User: The target is a cupin from Pseudomonadota.

Target sequence: MSPDQHPDPIRREFEDNHLNGNVGSTLVSETDRLRVWHIALPPGERLPVHKHVLDYFWTALSEGKSRSHYMDGQVTEHEYAVGETKHFEFGRGEFMMHDLENIGDTELRFVTVEMKNGENEPLEVN

Starting minibinder: DEERRKEILAAGTRVKAAFLFQVRRELAEYGLEVEPFDAGGRDEGQALYNRLRRQAREIVREVEEEAETPEEAERRANERFAELLRELLEELRQ

Here is the predicted structure of the unmutated complex.
């Protein structure tokens, strides 16, 4: 598993961002049980590499296209439909790190909900 | 006690990770794509992986509760994982 194949700054972000719990653009709501994030990325903008340790789901609020880089060196692209939703779960000690780049022509928008009742402690956020 | 408990949990985490890595490799041999943390995917490979991941989590929980040493936890978990892997391979042939 090697992110060394990614170009900078992405490669450096994988090295540096192991404590980056900011999984969205704006933390809009937080309770004892949930963190709710909004993502709003203009064309060409990106969220830097961030780390997921909490169970979460996202729902697309826009159509659009993204590119993400992963710790194993893989790069994926995805086309979204409004309302498209995916769920993710993490057991004890598991995590996922990736970035999110808007490679389409319009703003990419999501709601992302993290759930705190899983097996891992939340990361700090700013 | 608490130190032994931490070592047992670490062993459980380690052996579960190794098993799930092997499951992904087996699925890849059959051309089945898996996103390791996707909990809701319904395609054939993802559904199989998610089921095995849930079973592995339960096995580790049970073993960690009963084992008195990390070596016992590792041994017992791996015995049950070998059974799951055998069942997976049989299922993939169908």
């Amino acid at each position: 598993m090697s992110p060394d194949q990614h170009p900078d700054p992405i490669r450096r972000e994988f090295e540096d961002n192991h404590l980056n719990g900011n999984v969205g653009s704006t933390l809009v709501s937080e309770t004892d049980r949930l963190r709710v994030w909004h993502i709003a990325l203009p064309p060409g903008e990106r969220l830097p590499v961030h780390k997921h340790v909490l169970d979460y789901f996202w729902t697309a609020l826009s159509e659009g296209k993204s590119r993400s880089h992963y710790m194993d060196g893989q790069v994926t692209e995805h086309e979204y439909a409004v309302g498209e939703t995916k769920h993710f779960e993490f057991g004890r000690g598991e995590f996922m790190m990736h970035d999110l780049e808007n490679i389409g022509d319009t703003e990419l928008r999501f709601v992302t909900v993290e759930m705190k009742n899983g097996e891992n402690e939340p990361l700090e956020v700013n | 006690d608490e130190e032994r408990r931490k070592e047992i949990l670490a062993a459980g985490t380690r052996v579960k990770a190794a098993f799930l890595f092997q499951v992904r490799r087996e699925l890849a041999e059959y051309g089945l794509e898996v996103e390791p943390f996707d909990a809701g995917g319904r395609d054939e490979g993802q559904a199989l992986y998610n089921r095995l991941r849930r079973q592995a989590r339960e096995i580790v929980r049970e073993v960690e509760e009963e084992a008195e040493t990390p070596e016992e936890a590792e041994r017992r978990a791996n015995e049950r994982f070998a059974e799951l892997l055998r069942e997976l391979l049989e299922e993939l042939r169908q």

All structures and binding outcomes here are computed predictions, not measurements.

Is complex formation favoured or disfavoured by the binder mutation L9F?

Reply: Disfavoured, in the prediction. In the binder's first helix, Leu9 rests against target Arg92 and hydrogen-bonds to it through the backbone. Phe9 stays against Arg92, but that bond and one from binder Thr13 disappear. New salt bridges elsewhere apparently do not compensate.

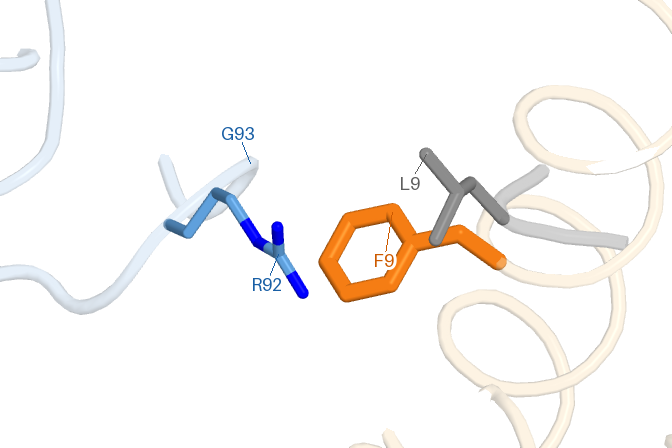
L9F beside target Arg92 and Gly93, with the old binder overlaid on the new pose, the old side chain gray, the new one orange and target residues blue. Only one of the repeated predictions is pictured each time, with dashes for its possible hydrogen bonds; the text goes by what most predictions agree on, which may be fewer bonds.

User: Is binding enhanced in the L20E candidate?

Reply: No, predicted binding is essentially unaltered. Leu20, in the binder's first helix, only grazes target Glu94, and Glu20 puts a like charge beside it. New salt bridges from binder Lys16 to Glu94 and binder Arg61 to target Glu119 may offset the repulsion.

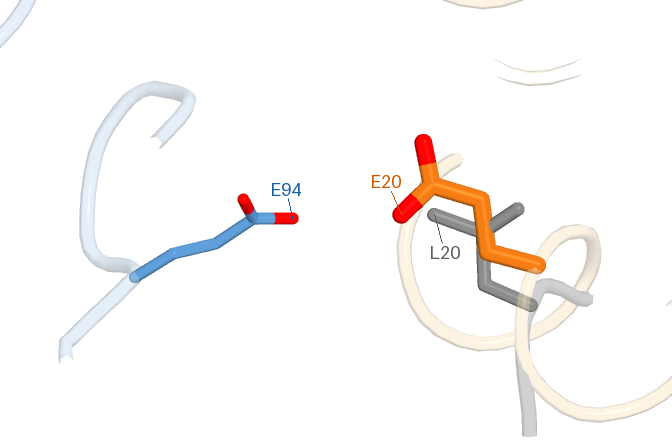
L20E beside target Glu94.

User: Is binding preserved with L9Y?

Reply: No, it is predicted to fall. Tyr9 lies against target Arg92 and hydrogen-bonds to its backbone, but the original bonds from binder positions 9 and 13 are lost. As with phenylalanine, a ring seems to disturb this arrangement.

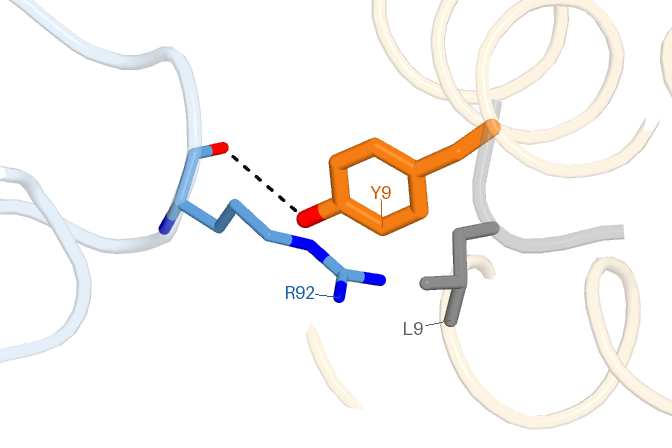
L9Y beside target Arg92.

User: Does R57F strengthen binding?

Reply: No, modelled binding gets weaker. Arg57, in the binder's second helix, forms a salt bridge with target Glu119. Phe57 trades that for contact with target Gly91 and Glu94, probably a poor exchange in such acidic surroundings.

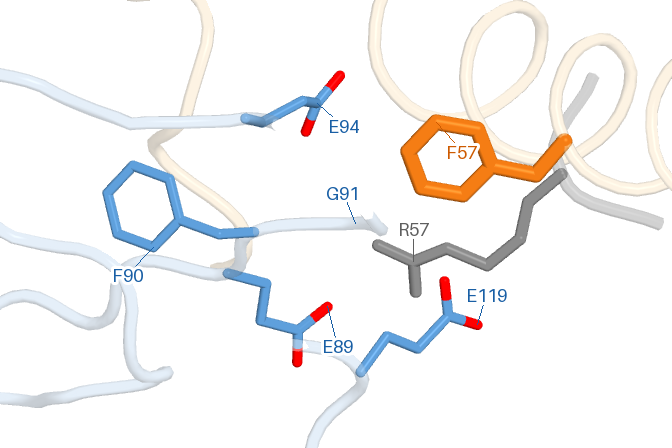
R57F with target Gly91, Glu94 and Glu119.

User: Is the interaction likely to be reinforced by T13D?

Reply: No, it is expected to stay as is. The hydrogen bond from Thr13, in the binder's first helix, to target Arg92 becomes a salt bridge, while binder Leu9 loses its backbone bond to that arginine. The changes may cancel, and the starting design remains the baseline.

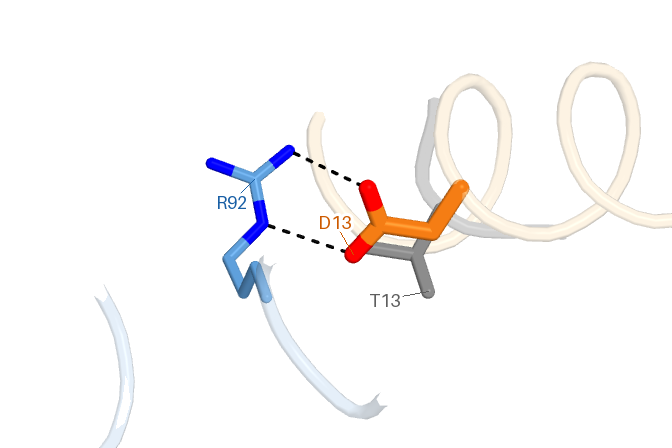
T13D beside target Arg92.

User: Is complex formation favoured or disfavoured by A39F?

Reply: Strongly disfavoured, according to the prediction. Ala39, in the binder's loop, pairs its backbone with target His87 and nestles against His87, Phe88 and Glu89. With Phe39, no reliable binding arrangement emerges. The ring may not fit where the backbones meet, though there are no new contacts to check this against.

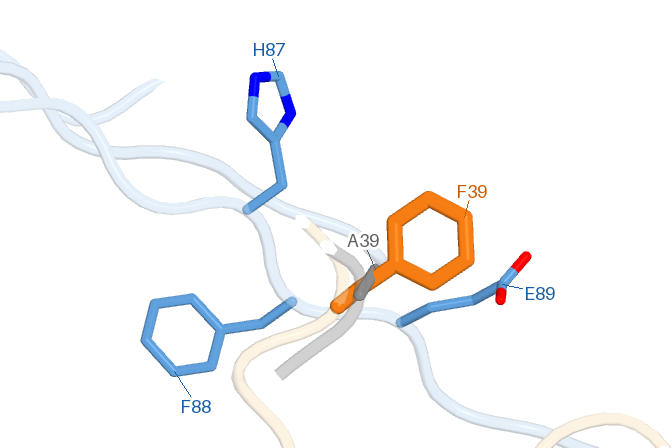
A39F with target His87, Phe88 and Glu89.

User: Is binding enhanced by F37G?

Reply: Yes, predicted binding is enhanced, and this candidate becomes the baseline. In the binder's loop, Phe37 touches target Phe90, Glu94, Phe95 and Met96. Gly37 gives up those contacts but keeps the backbone hydrogen bond with target Glu89.

The binder also shifts. Its Leu9 and Thr13 lose their hydrogen bonds to target Arg92, its Thr13 settles against target Arg92 and Gly93, and its Lys16 bonds to the Arg92 backbone. Removing the ring may allow a better overall fit.

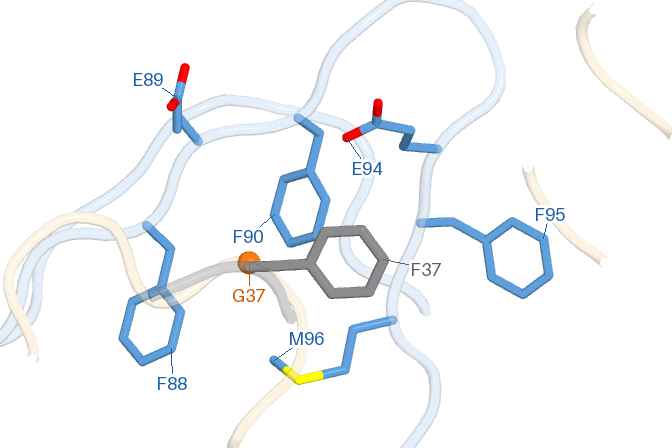
F37G with target Glu89, Phe90, Glu94, Phe95 and Met96.

User: Is binding preserved when E64R is added to that baseline?

Reply: Yes, it is essentially preserved in the model. Glu64, in the binder's second helix, forms a salt bridge with target Arg92, whereas Arg64 finds no lasting partner. The bridge seems dispensable, perhaps because binder Leu9 regains contact with Arg92. The mutation is not carried forward.

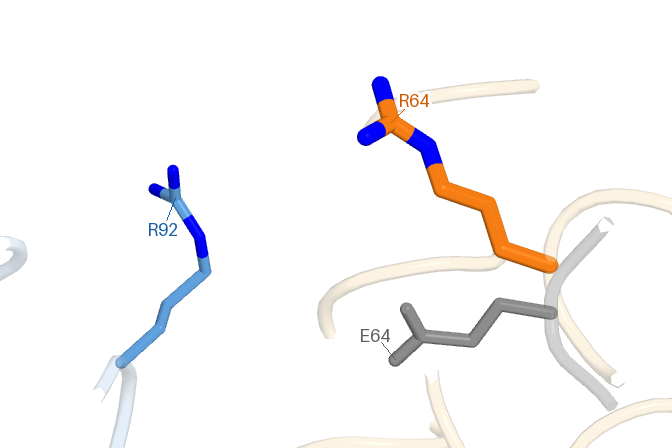
E64R with target Arg92.

User: Does E35M strengthen binding?

Reply: No, predicted binding gets much weaker. In the baseline, the binder's loop residue Glu35 hydrogen-bonds to target Tyr70 and leans on target Phe88. Met35 keeps only the Phe88 contact, and binder Arg57 loses a salt bridge with target Glu89. Nonpolar contact alone appears insufficient here.

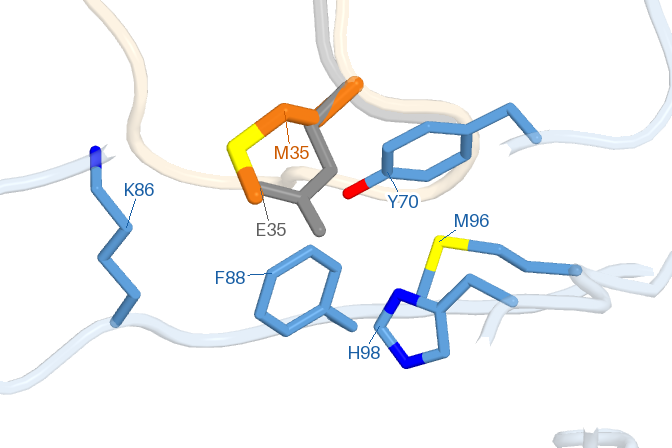
E35M with target Tyr70 and Phe88.

User: Is the interaction likely to be reinforced by G37N?

Reply: No, the prediction has it undermined. Asn37 keeps glycine's backbone pairing with target Glu89, adds hydrogen bonds to target Glu89 and Glu94, and touches target Phe90. However, the binder's first helix reverts to its starting contacts with target Arg92. Local gains may come at the expense of the fit that glycine allows.

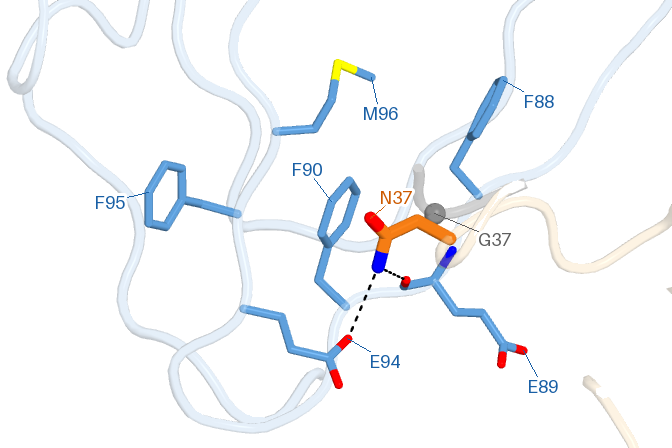
G37N with target Glu89, Phe90 and Glu94.

User: Is complex formation favoured or disfavoured by R57Y?

Reply: Strongly disfavoured, as modelled. In this baseline, binder Arg57 forms salt bridges with target Glu89 and Glu94. Tyr57 instead touches and hydrogen-bonds to target Glu119, which apparently cannot replace the charge pairing.

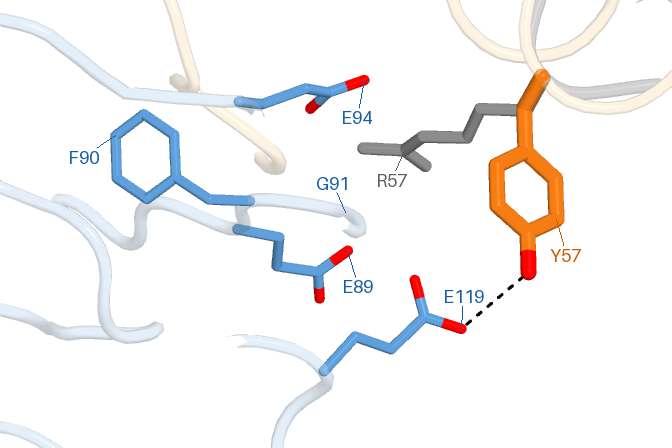
R57Y with target Glu89, Glu94 and Glu119.

User: Is binding enhanced in the R57E candidate?

Reply: No, predicted binding is greatly diminished. The arginine's salt bridges give way to a negative charge near target Glu94, which probably repels it. Binder Arg53 also loses its hydrogen bond to the backbone of target Glu89.

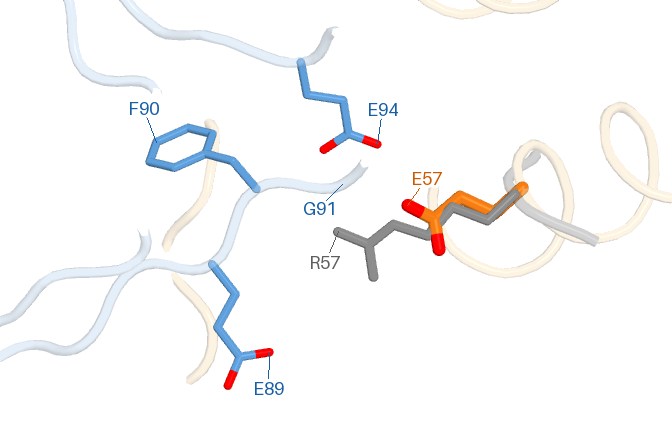
R57E with target Glu89 and Glu94.

User: Is binding preserved with E35K?

Reply: No, computed binding is reduced. Lys35 touches target Tyr70 but lacks glutamate's hydrogen bond to it and the contact with target Phe88. Binder Arg24 also loses its contact with Tyr70 and its salt bridge with target Asp72, possibly displaced by the added positive charge.

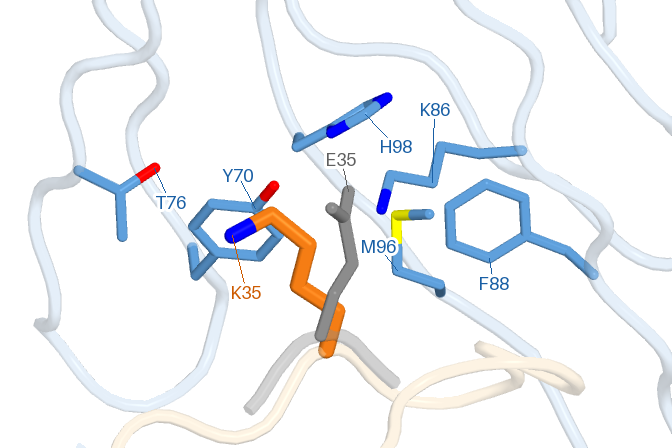
E35K with target Tyr70, Lys86 and Phe88.

User: Does R57M strengthen binding?

Reply: No, binding is predicted to be much weaker. Methionine is long and flexible like arginine, but it forms no salt bridges and only brushes target Glu94. Together with the other replacements, this suggests that binder position 57 needs its positive charge.

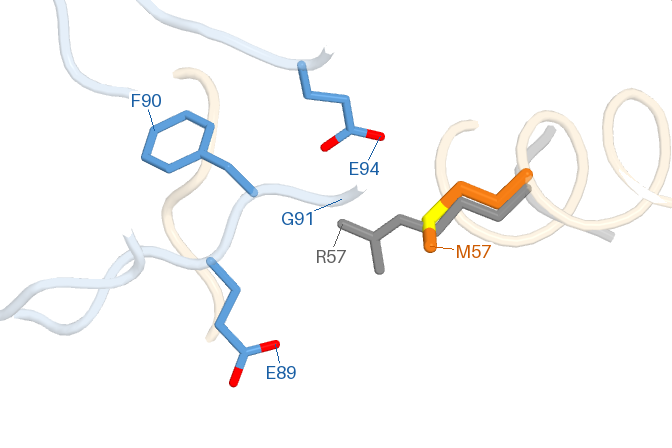
R57M with target Glu89 and Glu94.

User: Is the interaction likely to be reinforced by G37P?

Reply: No, it is expected to be severely undermined. Pro37 loses the backbone bond with target Glu89 and scarcely reaches target Phe88. The binder shifts, and its Thr13 and Lys16 lose their contacts around target Arg92. Proline's constrained backbone and missing amide hydrogen plausibly prevent the pairing.

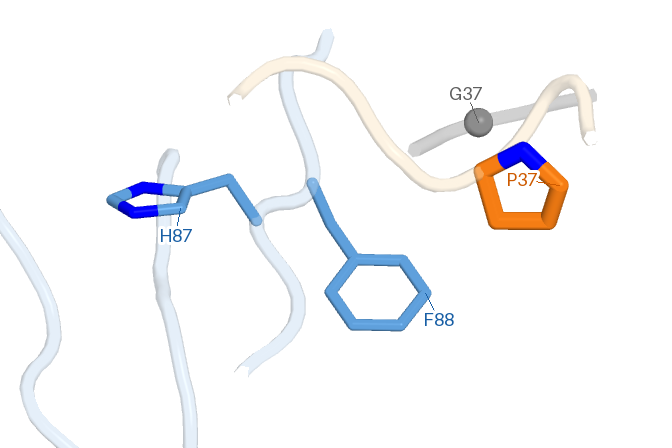
G37P with target His87 and Phe88, the old binder overlaid on the new pose.

User: Is complex formation favoured or disfavoured by L9F on the baseline carrying F37G?

Reply: Favoured, in the prediction, so the mutation is kept. Here Leu9 hardly reaches target Arg92, while the larger Phe9 lies against it. Binder Arg57 gains packing against target Glu94, although binder Thr13, Lys16 and Arg53 give up some contacts.

In the starting design, this mutation costs the hydrogen bonds from binder positions 9 and 13 to Arg92. F37G has already removed them, which may explain why the ring now helps.

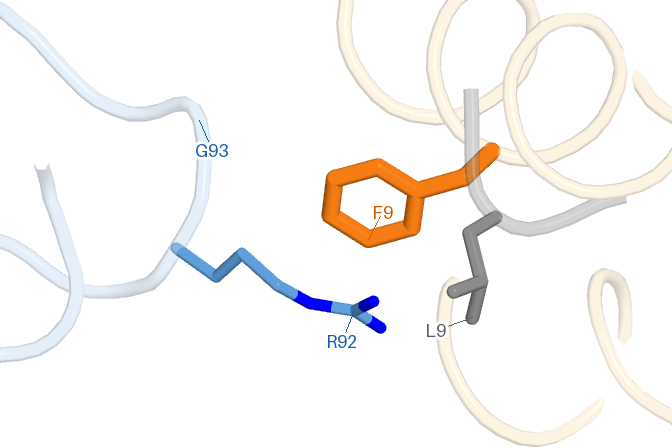
L9F beside target Arg92 and Gly93.

User: Which candidate is best overall?

Reply: The one combining F37G and L9F. It is predicted to bind far better than the starting design, with a confidently modelled interface.

Final sequence: DEERRKEIFAAGTRVKAAFLFQVRRELAEYGLEVEPGDAGGRDEGQALYNRLRRQAREIVREVEEEAETPEEAERRANERFAELLRELLEELRQ

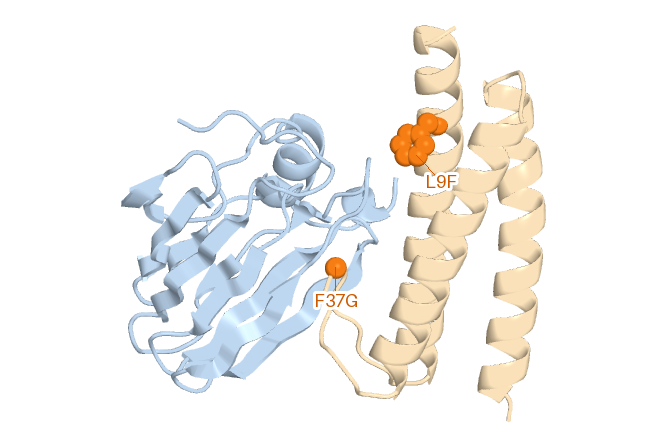
The final complex, with the target pale blue, the binder pale orange and the mutations L9F and F37G as orange spheres.

User: What does this target want from a binder?

Reply: The predictions favour a binder loop that pairs its backbone with target His87 and Glu89, using small residues: alanine at 39 and glycine at 37. Binder position 35 does best with glutamate, probably for its hydrogen bond to target Tyr70.

They also favour positive side chains facing the target's acidic residues. Binder Lys16, Arg53 and Arg57 form salt bridges with target Glu94, and binder Arg24 with target Asp72, though of these binder residues only Arg57 is probed by mutation. At binder position 9, phenylalanine against target Arg92 is favoured once Gly37 is present.

The predictions argue against bulk at binder position 39, larger residues and especially proline at 37, methionine or lysine at 35, and neutral or acidic replacements at 57. Extra local contacts appear to matter less than keeping the backbone pairing and the overall fit.